The starting design is a 116-residue nanobody set against a mostly helical patch of its target, a transposase IS110-like N-terminal domain-containing protein from Cyanophyceae. All structures and binding outcomes here are computed predictions, not measurements.

Target sequence: MTKQWIGIDVSKKRLDIYIRPTGEAFSCDNTPAEIAQLVERLKTKNPTLVVLEATGKLHIEAATAIANAGIAIAVINPRQIRDFARAAGKLAKTDAIDAQILAHFAEVMQPSVRPLPSEQTQKLNDLVTRGSNAIL

Starting binder sequence: QLQLVESGGGLVQAGGSMRLSCAASGTIIGILVGWHRQAPGKQRELVAKIFADVTKLDDSVKGRFTISRDNTKNTVYLQMNSLKVEDTAVYYCAADGLRPGSETYWGQGTQVTVSS

Numbering runs sequentially along each chain, not by an antibody scheme. In the binder's CDR2, F51 lies on target F84, A87, A88 and M109, and V54 on Q80, F105 and M109. Binder K49 and K56 hydrogen-bond to the target backbone at V108 and Q110, respectively, while A52 and D53 sit beside target D83. L32 of CDR1 and L98 of CDR3 both meet target V108. Each variant is compared with the baseline, the best design up to that point.

The change K56F is predicted to bind better and becomes the baseline. The ring rests on target Q110 in place of lysine's hydrogen bond, and the pose shifts. Binder L32 moves from target V108 to M109, while binder D53 leaves the like-charged D83 and hydrogen-bonds to target Q80. The gain may owe more to this resettling than to the ring itself.

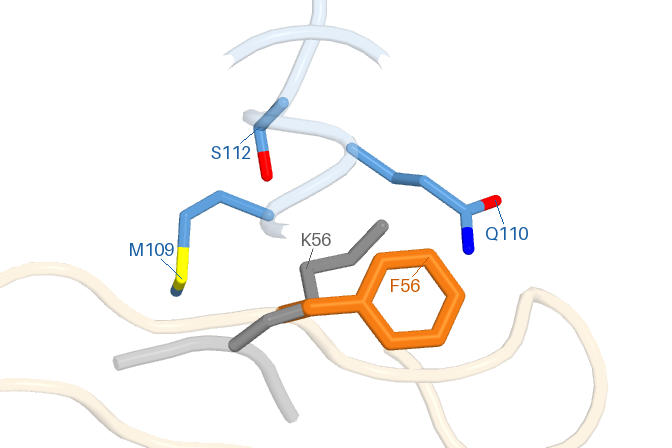
K56F, with the old side chain in gray, the new one in orange, and target M109, Q110 and S112 in blue. Dashes in these pictures mark polar contacts in a single prediction; the text counts only contacts that most of the models share.

With F56L/L98P, the modelled interaction gets far weaker. In the baseline, F56 covers target Q110 and L98 covers F84, A87 and A88, but the variant cannot be placed reliably. Proline may strip away packing and constrain CDR3, though the two changes cannot be separated.

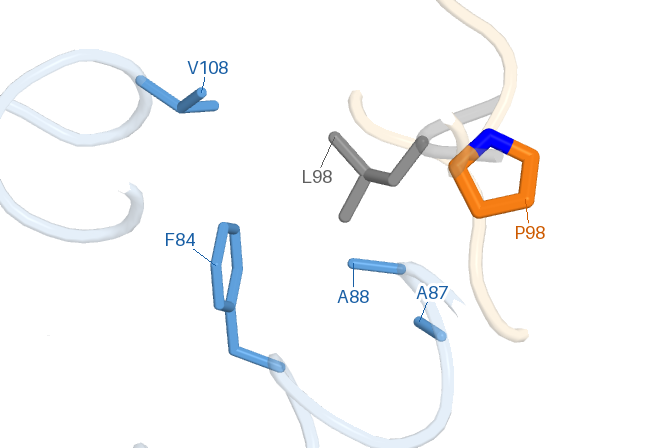
L98P beside target F84, A87, A88 and V108.

K49S/D53L is predicted to bind far worse and has no dependable pose. Serine is probably too short to reach the target V108 backbone as lysine does, and leucine's side chain cannot hydrogen-bond to target Q80. Either loss could be responsible.

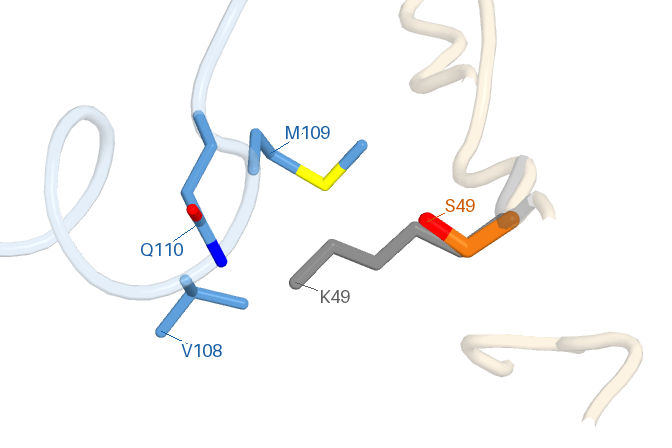
K49S laid onto the baseline pose, near target V108, M109 and Q110.

Under L32V/L57Y the modelled interaction gets stronger, and both changes carry forward. The smaller V32 keeps the contact with target M109, and position 57 has no consistent partner before or after. In CDR3, however, L98 gains target V108 and R99 gains A88. The benefit appears indirect and cannot be assigned to either change alone.

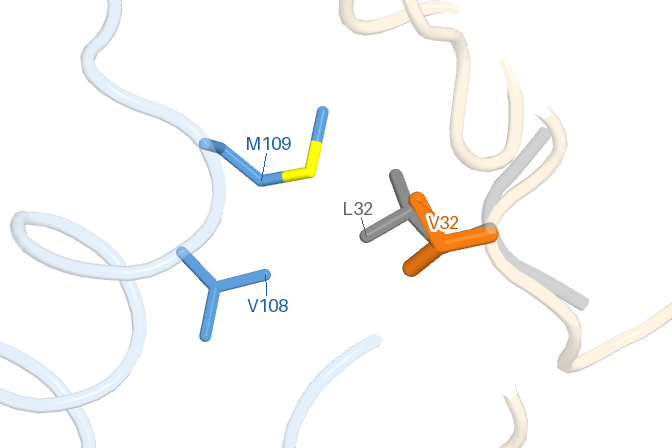
L32V next to target V108 and M109.

F56I worsens predicted binding, so phenylalanine stays. Isoleucine trades target Q110 for M109 and P111, and the binder shifts. Although the backbone of Y57 gains a hydrogen bond to target S112, D53 loses target Q80 and F51 loses D83. The new contacts apparently do not repay those given up.

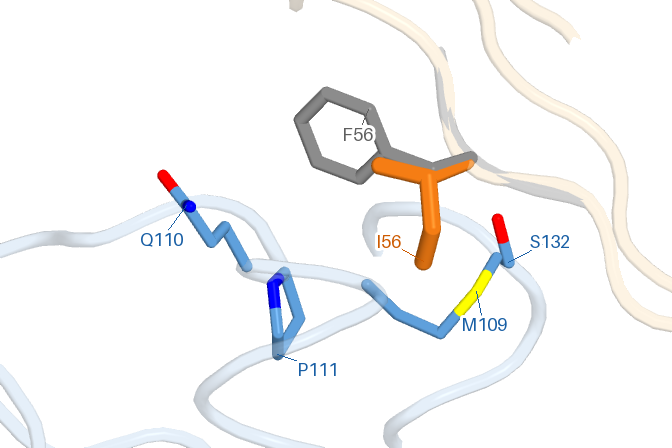
F56I with target M109, Q110, P111 and S132, the old binder laid onto the new pose.

The variant I50V/V54A is predicted to bind worse. Position 50 only grazes target M109 with either side chain. V54 spans target Q80, F105 and M109, whereas alanine reaches just F105, and the hydrogen bond from D53 to Q80 also disappears. An underfilled site at 54 is the likelier cause, though I50V may contribute.

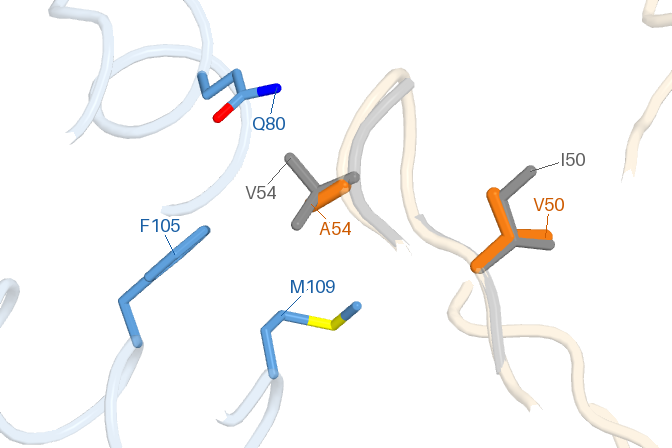
V54A and I50V with target Q80, F105 and M109, the old binder laid onto the new pose.

L98F makes the modelled interaction much weaker. Leucine spreads over target F84, A87, A88 and V108, but the ring keeps only A88 and V108. Binder R99 gains a hydrogen bond to the A87 backbone, while D53 parts from target Q80. Since both side chains are hydrophobic, the fault probably lies in the size and flatness of the ring.

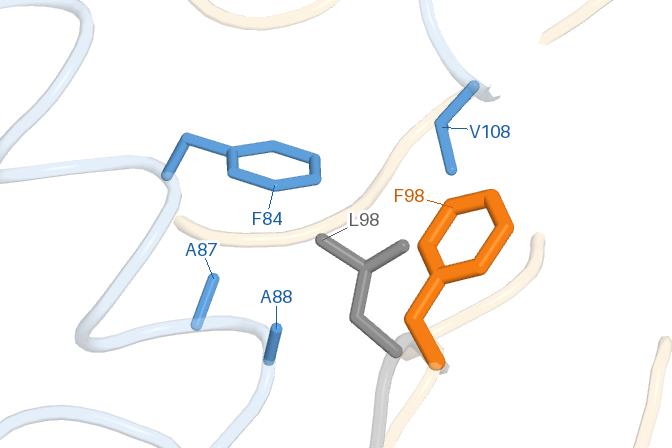
L98F against target F84, A87, A88 and V108.

For F51R/L98I, predicted binding is far worse, and no trustworthy complex emerges. Baseline F51 and L98 share the nonpolar surface of target F84 and A87. Arginine would bring a charge onto it, and isoleucine would move a branch closer to the backbone; either could spoil the fit.

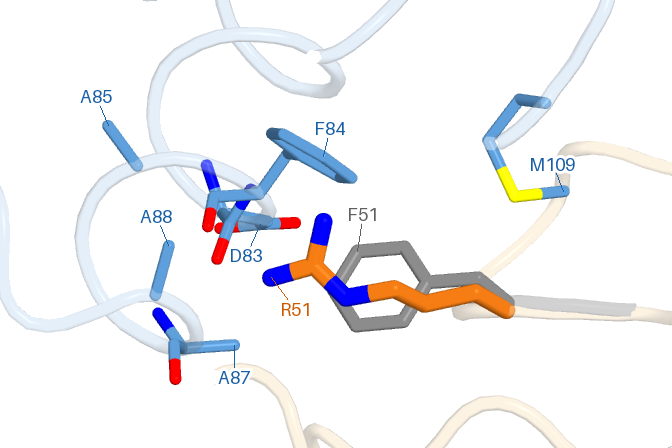
F51R laid onto the baseline pose, among target D83, F84, A87, A88 and M109.

A52V strengthens the modelled interaction and joins the baseline. By this stage alanine has no persistent contact, while valine brushes target R79 and D83. It may fill a little space or steady CDR2, but such light contacts do not fully explain the gain.

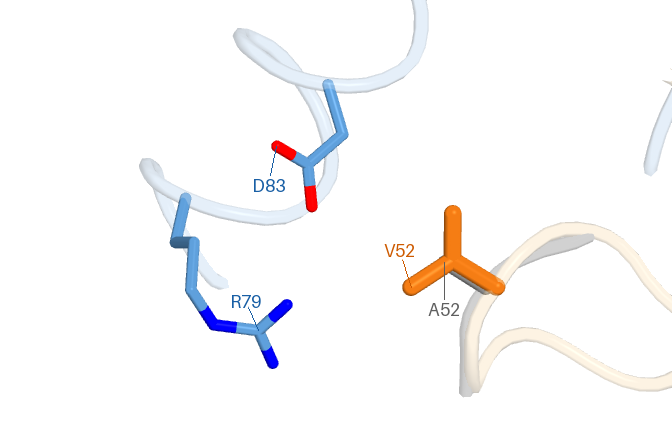
A52V near target R79 and D83.

With G30V, the design is predicted to bind worse, and glycine is retained. This CDR1 position only skims target A87 in either form, so the contacts offer no explanation. The loop may need a backbone conformation that glycine adopts more easily.

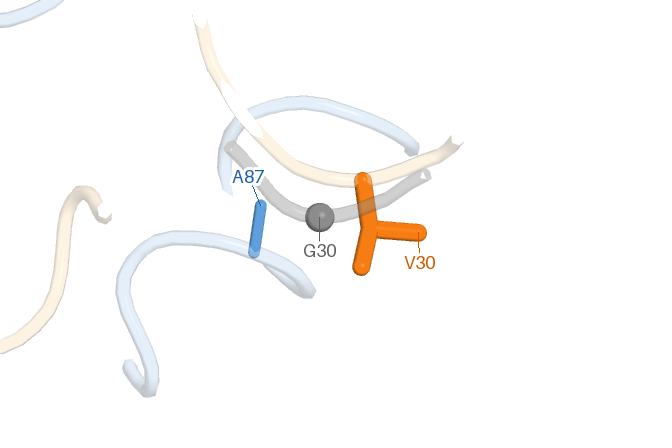
G30V beside target A87.

F51N leaves the modelled interaction far weaker. Phenylalanine lies across target D83, F84, A87 and M109, and with asparagine the binder finds no convincing placement. This single change suggests that the ring is a hydrophobic anchor that a small polar amide cannot replace.

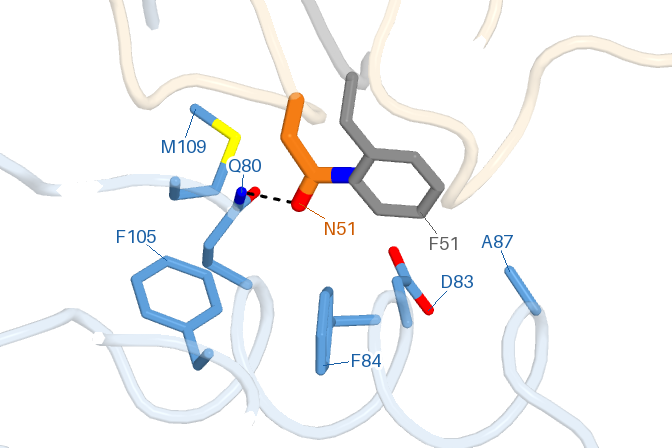
F51N among target Q80, D83, F84, A87, F105 and M109.

V54F is predicted to bind much worse. The ring keeps target Q80 and F105 and extends to I76 and P111, but gives up valine's contact with M109. A wider reach seems to be no substitute for a close fit.

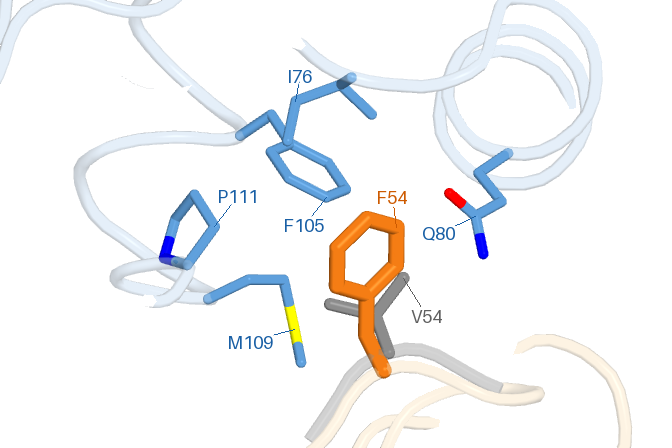
V54F with target I76, Q80, F105, M109 and P111.

After V54L, the modelled interaction is far weaker. Leucine also holds target Q80 and F105 without M109, and binder V32 loses M109 as well. Alanine, phenylalanine and leucine all forfeit this methionine, which suggests a site matched to valine's compact, beta-branched shape.

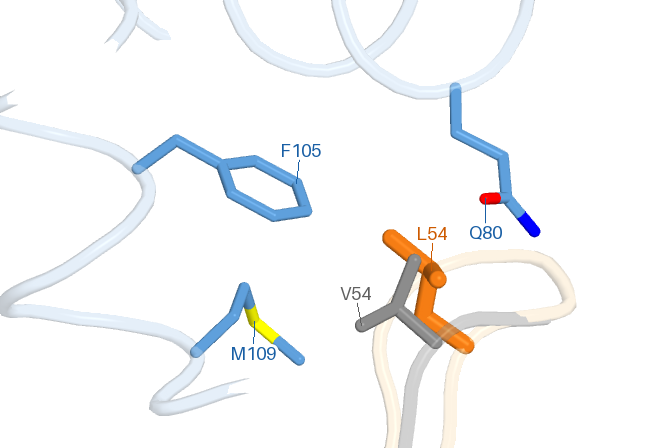
V54L facing target Q80, F105 and M109.

The pair D53S/R99I makes predicted binding much worse and leaves the pose uncertain. In the baseline, D53 forms a salt bridge with target R79 and a hydrogen bond to Q80, while R99 lies along target A88 and G89. Serine removes the complementary charge and isoleucine lacks arginine's reach, so both may matter.

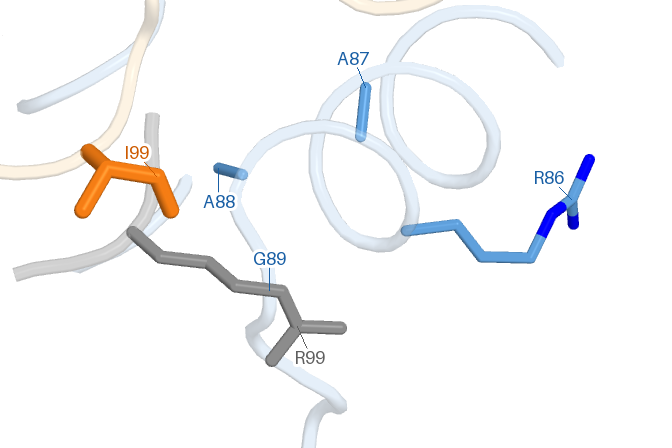
R99I near target R86, A87, A88 and G89.

R99G on its own is predicted to bind far worse. Arginine's packing against target A88 and G89 gives way to faint contact with A87 and A88. The long side chain probably serves as a packing surface here, and glycine may also loosen CDR3.

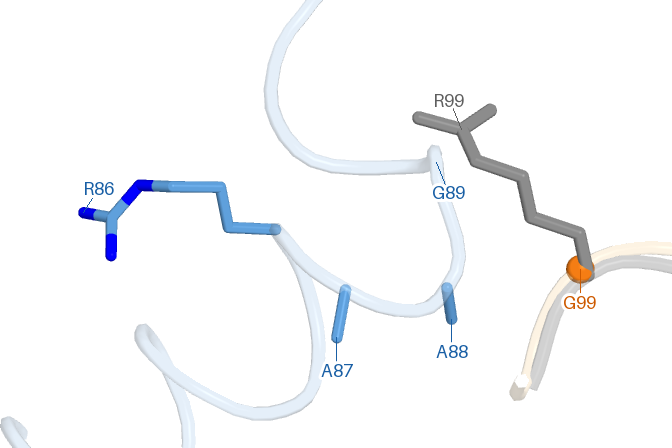
R99G alongside target R86, A87, A88 and G89.

F56K leaves the modelled interaction about the same, and the baseline keeps phenylalanine. Lysine recovers its hydrogen bond to the target Q110 backbone and now also packs against that residue. The earlier advantage of the ring thus seems to depend on the surrounding sequence and pose.

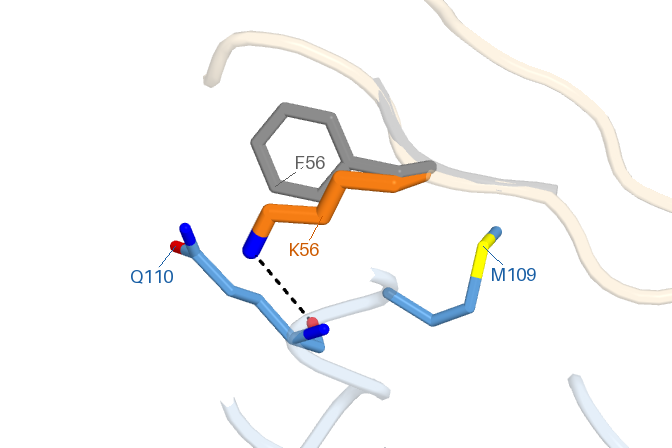
F56K with target M109 and Q110, the old binder laid onto the new pose.

The best design overall is L32V/A52V/K56F/L57Y. It is predicted to bind far better than the start, with moderate confidence in the modelled interface.

Final binder sequence: QLQLVESGGGLVQAGGSMRLSCAASGTIIGIVVGWHRQAPGKQRELVAKIFVDVTFYDDSVKGRFTISRDNTKNTVYLQMNSLKVEDTAVYYCAADGLRPGSETYWGQGTQVTVSS

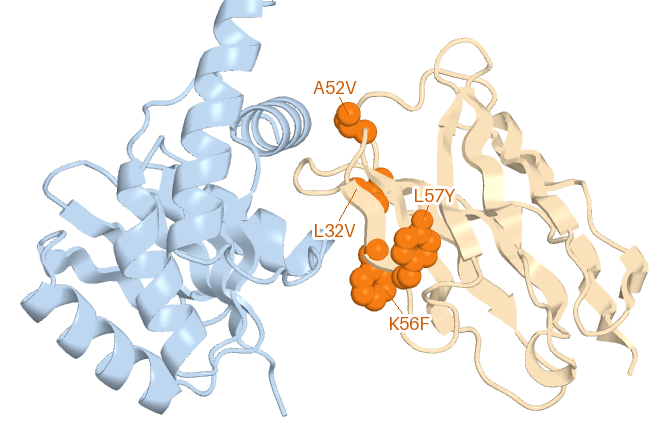
The whole final complex, with the target in pale blue, the binder in pale orange, and side chains that differ from the start as orange spheres.

Against this target, the predictions favor closely fitted hydrophobic side chains over the patch formed by F84, A87, A88, F105, V108 and M109. On the binder, that means phenylalanine at 51, valine at 54 and leucine at 98, with the long R99 continuing onto target G89. Around this core, the favored designs keep D53 facing target R79 and Q80, and K49 reaching the V108 backbone, although neither is tested alone. Valine is preferred at binder position 52 and glycine at 30, V32 and Y57 are supported as a pair, and 56 accepts phenylalanine or lysine more readily than isoleucine. The changes to avoid are a polar residue at 51, extra bulk at 54 or 98, loss of the side chain at 99 and, probably, anything smaller than valine at 54.